Reshaping an antibody against a DUF1413 protein

The starting design was an antibody Fv that sat across helices and an adjoining loop of a DUF1413 domain-containing protein from Eubacteriales, with its heavy chain making most of the contacts.

Target: MDLLSRAIGRLETLDSNTQFILEDLFTSKEWSNLQNLNQTYSLGRSFKKVVDLNVLSVEALPDNGGTQRYKKI

Starting design: VH: QVQLVQSGAEVKKPGSSVKVSCKASGYTFSTDVISWVRQAPGQGLEWMGRILPIVDSTNYAQKFQGRVTITADKSTSTAYMELSSLRSEDTAVYYCARLNFDYGDDYGLDYWGQGTTVTVSS VL: QSVLTQPPSASGTPGQRVTISCSGSSSNIGRGGVNWYQQLPGTAPKLLIYDNNKRPRGVPDRFSGSKSGTSASLAISGLQSEDEADYYCAAYDSISYTTVFGGGIKLTVL

Modelled complex:
Amino acid sequence: MDLLSRAIGRLETLDSNTQFILEDLFTSKEWSNLQNLNQTYSLGRSFKKVVDLNVLSVEALPDNGGTQRYKKI
Amino acid sequence: QVQLVQSGAEVKKPGSSVKVSCKASGYTFSTDVISWVRQAPGQGLEWMGRILPIVDSTNYAQKFQGRVTITADKSTSTAYMELSSLRSEDTAVYYCARLNFDYGDDYGLDYWGQGTTVTVSS
Amino acid sequence: QSVLTQPPSASGTPGQRVTISCSGSSSNIGRGGVNWYQQLPGTAPKLLIYDNNKRPRGVPDRFSGSKSGTSASLAISGLQSEDEADYYCAAYDSISYTTVFGGGIKLTVL
Repeated sequence: MDLLSRAIGRLETLDSNTQFILEDLFTSKEWSNLQNLNQTYSLGRSFKKVVDLNVLSVEALPDNGGTQRYKKI
Repeated sequence: QVQLVQSGAEVKKPGSSVKVSCKASGYTFSTDVISWVRQAPGQGLEWMGRILPIVDSTNYAQKFQGRVTITADKSTSTAYMELSSLRSEDTAVYYCARLNFDYGDDYGLDYWGQGTTVTVSS
Repeated sequence: QSVLTQPPSASGTPGQRVTISCSGSSSNIGRGGVNWYQQLPGTAPKLLIYDNNKRPRGVPDRFSGSKSGTSASLAISGLQSEDEADYYCAAYDSISYTTVFGGGIKLTVL
């Protein structure tokens, strides 16, 4: 139903100090479906904005031009 | 349709506390951010704080740190704002509002409650 | 007092264009999107413009927003008497992790 709520809920499965990208919060099948529906970019922007509000136990790692990386705190 | 319905007006004495409720419907409460904004008579909007209900995480404006507590009850889709140690300058209309990120766009505070008037008089 | 600076008032006549300004800093307007709120007398604020220049459904295209550097503007063309309201700019501040508002500007339609 709500893609952003699934991503945030799946953060609970990560151990502290785990580095991840948004794709890691989904199964391969789920992610392929999001790619086919052209939804990965908008989801990525939404997730980053929530992280930037400082309301999740997640740190955005420095951008090096690739996919945005995160760390579970 | 998205709707935020707030509790009714309150008259309070200095030194007491007030707890305002904001019941949400028509969207997924747990993953949207609820913000609280107040407006004293004849004054501008003043941001108080926010909560992300799914992880029960809050941010507060420095001015209210230590006096404000924002909570959420996911089972009733209701957010609460409690302000303690009330003073006459806390007389204001208190609003809840939703911050929406569902589609990657930043909609700001796209739906507002009707407001709750709190009068603090000695 | 307010983190974002707006003039306290503006006025115009029906049919004219009015521009309302908002000034901030590199940690808020200079970094993220600007939102605008309209507040009619005795009512809750209503989102008018989001992400600098986007209109929510139901907001007429005579309302437009823009941003340059740390400043933002709201333009109202074809001014109508029902546009008489208070207008607030707002942004997220990345240093304080808060939403910050302008002081509001009272628009009078003469």

Here H: and L: mark the antibody's heavy and light chains, and unprefixed residues belong to the target. Numbering runs sequentially along each chain.

In CDR-H3, H:Phe101 lay against Lys49, Val50 and Leu53, while H:Asp105 formed a salt bridge with Arg45. CDR-H2 covered the hydrophobic Ile8, Val55 and Leu56, CDR-H1 reached Asp2 and Ser5, and CDR-L3 met Asp52 through Asn54. All structures and binding outcomes here were computed, not measured, and reflect a prediction model's judgment of the interface.

Round 1 paired H:V55I with H:D106G, and the variant was predicted to bind more tightly. The larger isoleucine in CDR-H2 kept valine's contact with Leu56. In CDR-H3, aspartate had only grazed Lys49, and glycine made no steady contact. H:Arg50 gained a hydrogen bond to the Leu53 backbone, but losses included the Arg45 salt bridge, so the contacts did not readily explain the gain. This design became the incumbent, the base for further swaps.

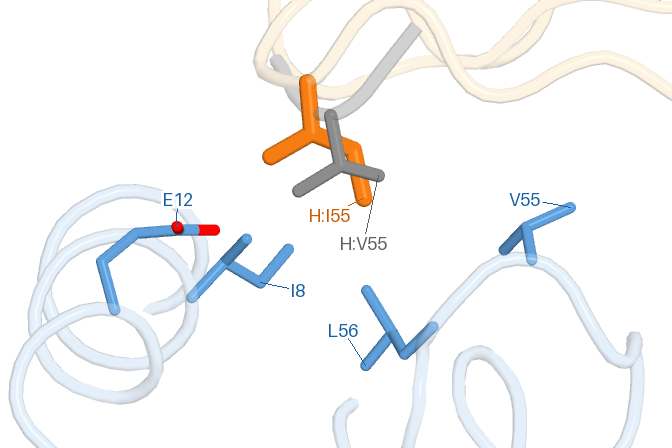
H:V55I, with the old side chain gray, the new one orange, and target residues Ile8, Glu12, Val55 and Leu56 blue. Only one of the repeated predictions is pictured each time, with dashes for its possible hydrogen bonds; some don't hold up in repeat predictions, and the text doesn't count them.

Round 2 combined H:L52Y, H:S57M and H:D102E, which were predicted to be very damaging. The model could not place the variant with confidence. H:Leu52 and H:Ser57 had both rested against Val55, the serine also hydrogen bonding to its backbone, while H:Asp102 had only brushed Ser46 and Lys49. Larger side chains may have crowded CDR-H2 against the target's loop.

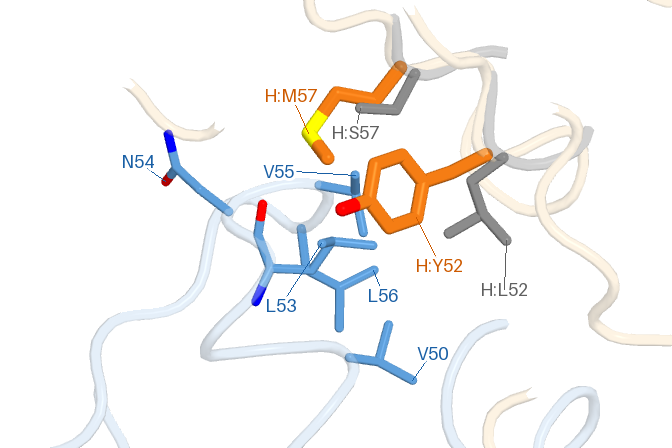
H:L52Y and H:S57M laid onto the earlier pose, near Val50, Val55 and Leu56.

In round 3, H:F101Y and H:Y107W made the design far less likely to bind, by the model. No reliable pose emerged. Both original rings had pressed on Lys49 and Leu53, with H:Tyr107 also hydrogen bonding to their backbones. An added hydroxyl and a broader ring were perhaps more than this closely covered stretch of helix could accommodate.

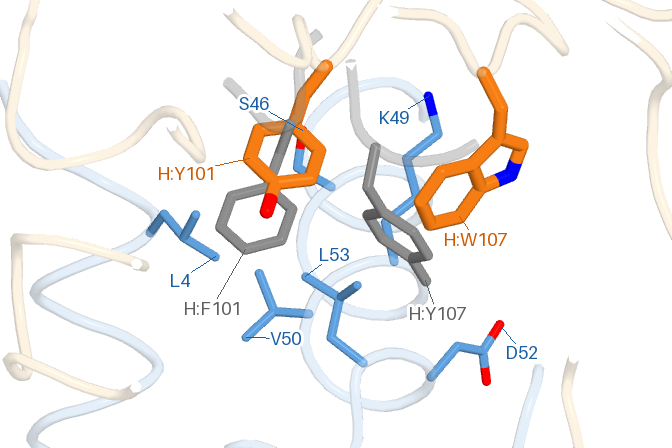
H:F101Y and H:Y107W beside Lys49, Val50 and Leu53.

Round 4 tried H:S57W with H:F101I, and predicted binding was much weaker. The variant's placement was uncertain, leaving only the old contacts as clues. Tryptophan removed the small hydroxyl side chain that had bonded to the Val55 backbone. Isoleucine, which branches close to the main chain, may have fitted poorly where phenylalanine had covered Val50 and Leu53.

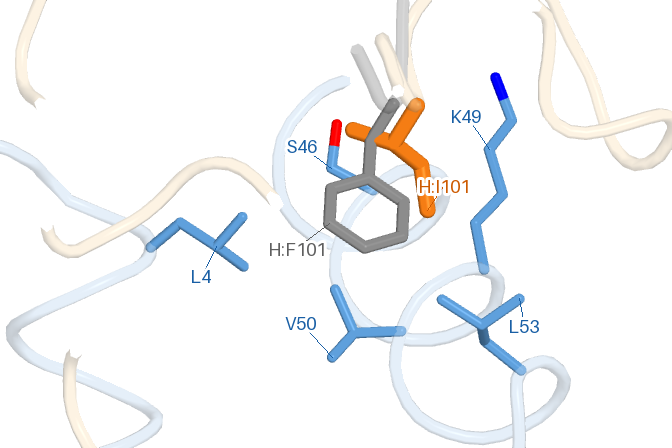
H:F101I superimposed on the earlier pose, with Lys49, Val50 and Leu53.

Round 5 brought H:I54V and L:Y97F, which were predicted to be tolerated, with about the same standing as the incumbent. The shorter valine kept Ile8 but no longer reached Ser5. Phenylalanine leaned on Asn54 just as tyrosine had, suggesting that the hydroxyl mattered little there. Neither swap was carried forward.

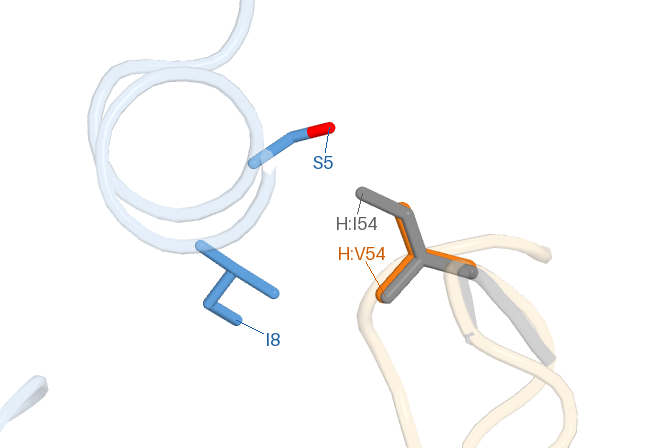
H:I54V next to Ser5 and Ile8.

With H:Y103L and L:Y92F, round 6 gave a design more likely to bind, by the model. Neither residue at H:103 touched the target steadily. In CDR-L3, phenylalanine gave up tyrosine's hydrogen bonds to the Asp52 and Leu53 backbones but stayed against Leu53. Meanwhile H:Asp105 gained salt bridges with Arg45 and Lys49, and H:Gly104 gained a backbone hydrogen bond to Lys49. CDR-H3 may have settled better against these basic residues, though neither swap could be credited alone. Both entered the incumbent.

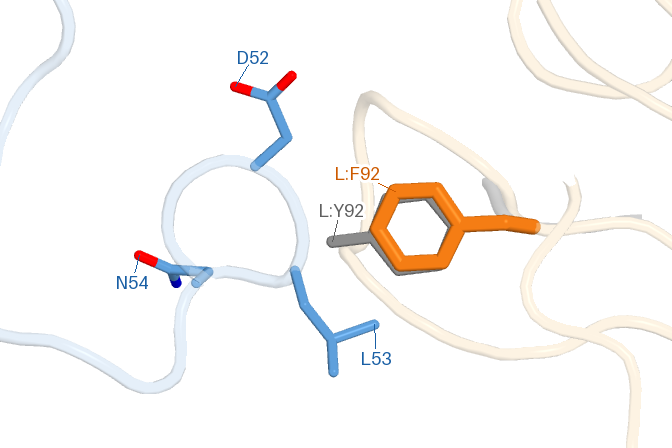
L:Y92F alongside Asp52, Leu53 and Asn54.

Round 7 introduced H:L52W, H:F101W and L:Y97H, together predicted to be severely damaging. The model found no convincing arrangement for the complex. The replaced residues had touched Val55, the helix around Val50, and Asn54, respectively. Tryptophan is hydrophobic enough for such a surface, so excess bulk was a plausible problem, although the more polar histidine could also have contributed.

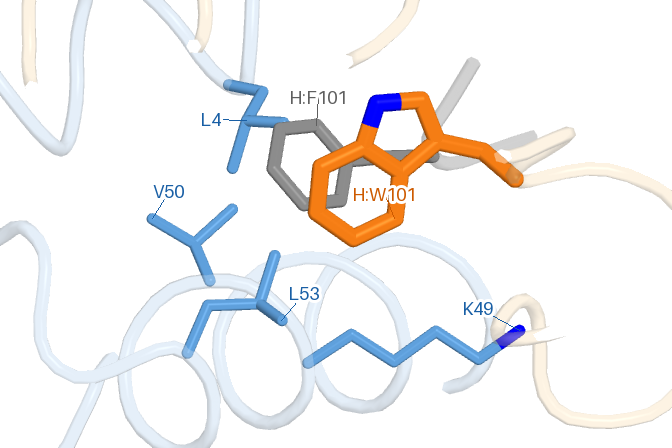
H:F101W among Leu4, Lys49, Val50 and Leu53.

The round 8 variant, carrying H:T31N and H:S57F, was predicted to bind far more weakly. It too lacked a dependable pose. H:Thr31 in CDR-H1 had rested on Ser5, and H:Ser57 on Val55. Methionine, tryptophan and phenylalanine at H:57 had now each accompanied a lost pose, which suggested limited room there, although none was tested alone.

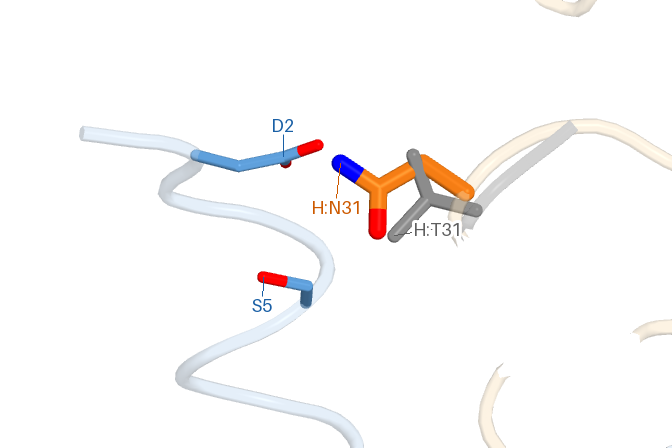
H:T31N placed on the earlier pose, near Asp2 and Ser5.

Round 9 made the swaps H:T31S, H:F101L and H:Y107F, and predicted binding tightened. H:Ser31 traded contact with Ser5 for a hydrogen bond to Asp2, which H:Ser30 now bonded as well. H:Leu101 left Leu53 but nestled against Ser46, Lys49 and Val50, adding a backbone hydrogen bond to Ser46. H:Phe107 lost tyrosine's hydrogen bond while still covering Lys49 and Leu53.

CDR-H2 contacts shifted too: H:Ile54 reached Leu4, H:Ile55 met Val55, and H:Ser57 lost its hydrogen bond. A smaller residue at H:101 may have let the loops reseat, but the swaps were not separated. All three passed into the new incumbent.

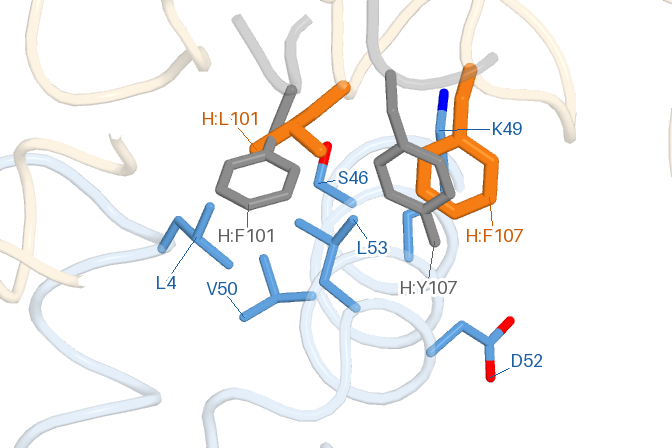
H:F101L and H:Y107F with Ser46, Lys49, Val50 and Leu53.

Round 10 coupled H:I55V with H:F107H, leaving the design much less likely to bind, by the model. Valine only skimmed Val55, where isoleucine had made firm contact. Histidine lost Lys49 and hardly reached Leu53. Shrinking both side chains, and making one polar, probably loosened the hydrophobic packing, and the return of the H:Ser57 hydrogen bond did not make up for it.

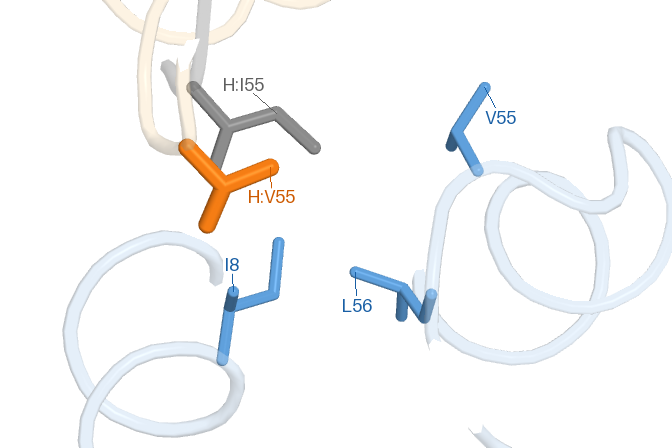
H:I55V near Ile8, Val55 and Leu56.

In round 11, H:L101F and L:F92Y restored two starting residues and were predicted to be strongly damaging. The local contacts did not explain this, since phenylalanine reached Leu4 and Leu53 and tyrosine regained its hydrogen bonds to the target backbone. Elsewhere, however, H:Ser30 lost Asp2, H:Ile54 lost Leu4 and H:Ile55 lost Val55. The antibody may have slipped back toward its earlier seating.

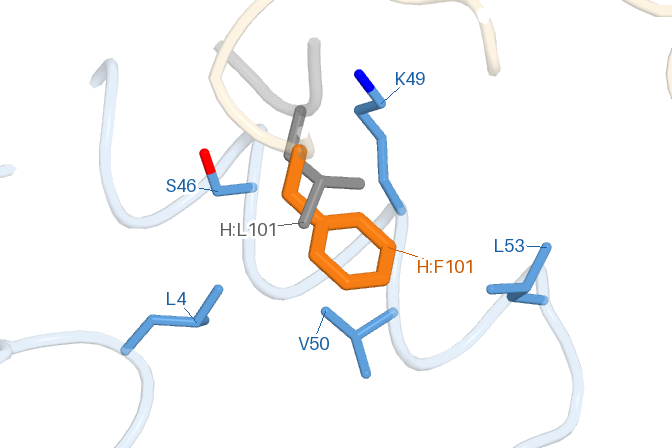
H:L101F surrounded by Leu4, Ser46, Lys49, Val50 and Leu53.

Round 12 tested H:D102H and H:G104S, and the model predicted weaker binding. Aspartate's hydrogen bond to Ser42 gave way to a histidine contact with Leu4. Serine lost glycine's backbone bond to Lys49 and only brushed that residue and Arg45. H:Ile54 also came off Leu4 and Ile8, suggesting that the disturbance spread beyond CDR-H3.

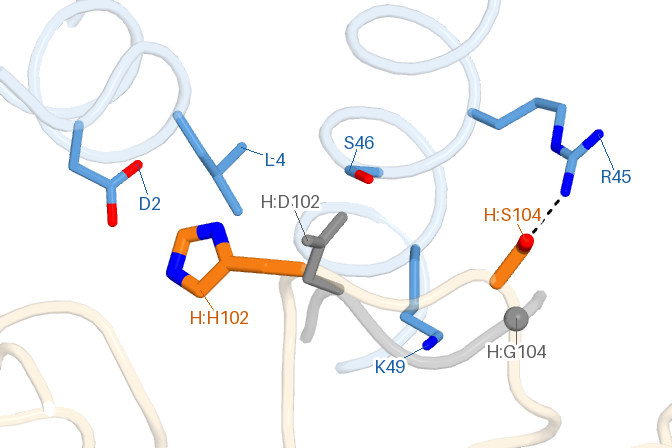
H:D102H and H:G104S near Leu4, Arg45 and Lys49, with the old binder laid onto the new pose.

Round 13 put in H:T28R and H:G104Y, a pair predicted to be damaging. The CDR-H1 arginine lay against Asp2, which threonine had scarcely reached, but formed no salt bridge, and H:Ser30 lost its bond to that residue. Tyrosine preserved the backbone bond from H:104 to Lys49 without adding packing, while H:Leu101 lost its own bond to Lys49. The added bulk seemed to displace more than it supplied.

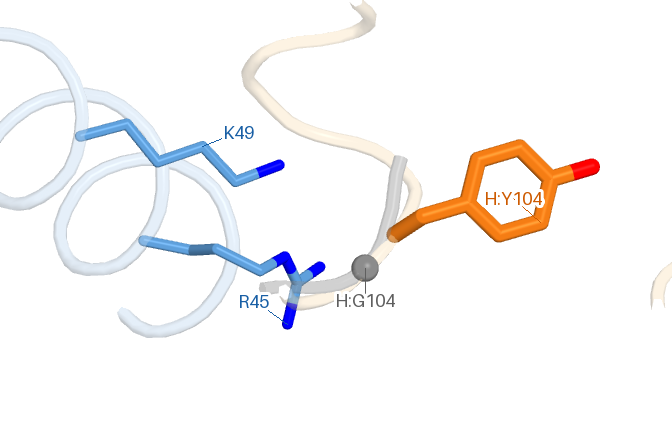
H:G104Y beside Arg45 and Lys49.

After H:S31D, H:D102L and H:G104D in round 14, the design was less likely to bind, by the model. H:Asp31 put a negative charge beside Asp2 in place of a hydrogen bond, and H:Leu102 touched Ser42 without bonding to it. H:Asp104 did add a salt bridge to Lys49, but H:Leu101 and H:Leu103 lost contacts with that lysine. Repulsion and lost bonds plausibly outweighed the new charge pair.

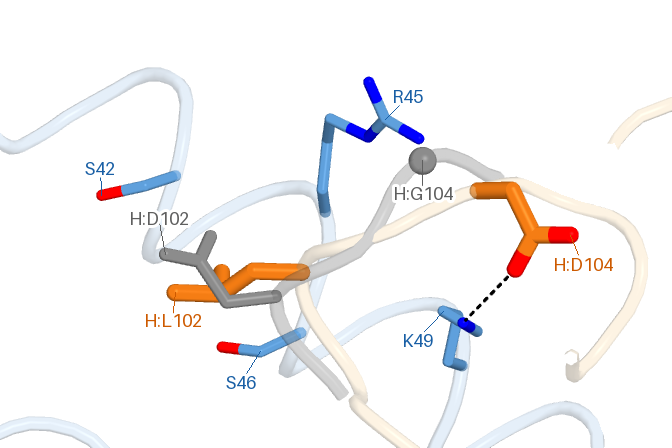
H:D102L and H:G104D with Ser42, Arg45, Ser46 and Lys49.

Round 15 joined H:L101H to H:G104D, and the variant was predicted to bind much more weakly. Its pose could not be trusted. A polar histidine probably suited leucine's place against Val50 and the Lys49 side chain poorly. H:G104D had been compatible with a pose in round 14, which cast suspicion on the histidine without isolating it.

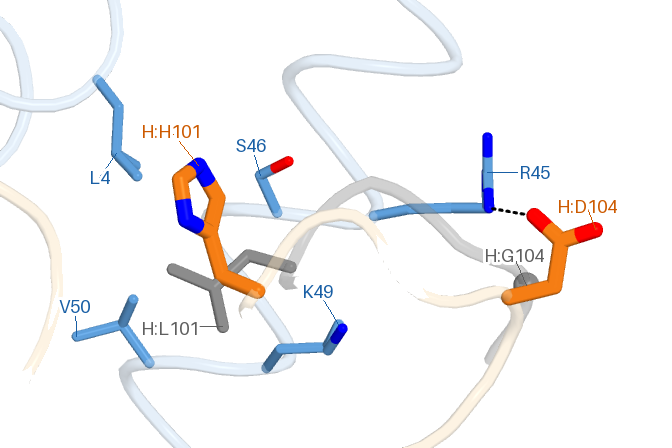
H:L101H and H:G104D near Arg45, Ser46, Lys49 and Val50.

The best design overall was the incumbent from round 9, carrying H:T31S, H:V55I, H:F101L, H:Y103L, H:D106G, H:Y107F and L:Y92F. It was predicted to bind far more tightly than the start, though the model was only moderately confident of its interface.

Final design: VH: QVQLVQSGAEVKKPGSSVKVSCKASGYTFSSDVISWVRQAPGQGLEWMGRILPIIDSTNYAQKFQGRVTITADKSTSTAYMELSSLRSEDTAVYYCARLNLDLGDGFGLDYWGQGTTVTVSS VL: QSVLTQPPSASGTPGQRVTISCSGSSSNIGRGGVNWYQQLPGTAPKLLIYDNNKRPRGVPDRFSGSKSGTSASLAISGLQSEDEADYYCAAFDSISYTTVFGGGIKLTVL

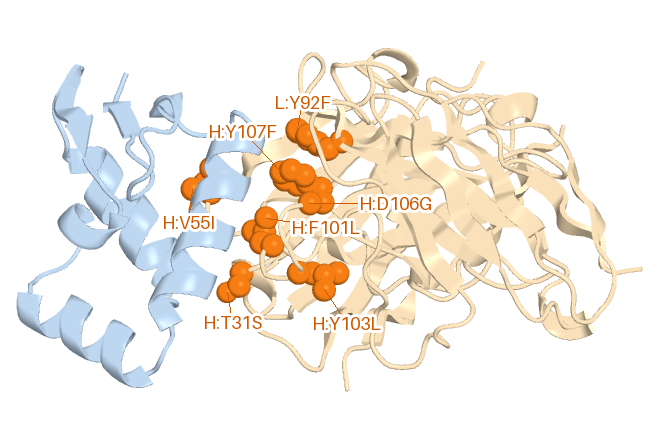
The final complex, with the target pale blue, the binder pale orange and side chains that differ from the start as orange spheres.

For this target, the predictions favored closely fitted hydrophobic side chains: leucine at H:101 against Ser46, Lys49 and Val50, phenylalanines at H:107 and L:92 around Leu53, and aliphatic residues at H:52, H:54 and H:55 over Val50, Leu4, Ile8 and Val55. Either tyrosine or phenylalanine served at L:97, beside Asn54. Around that core, they favored serines at H:30 and H:31 for Asp2, aspartates at H:102 and H:105 for Ser42 and Arg45, and glycines at H:104 and H:106 in a loop whose backbone hydrogen bonded to Lys49.

The predictions disfavored designs with bulky replacements at H:52 or H:57, histidine at H:101 or H:107, other rings or isoleucine at H:101, a side chain at H:104, or a negative charge next to Asp2. Because swaps always came in groups, these were patterns across designs, and they pointed to the fit of the loops as a whole mattering more than any one added contact.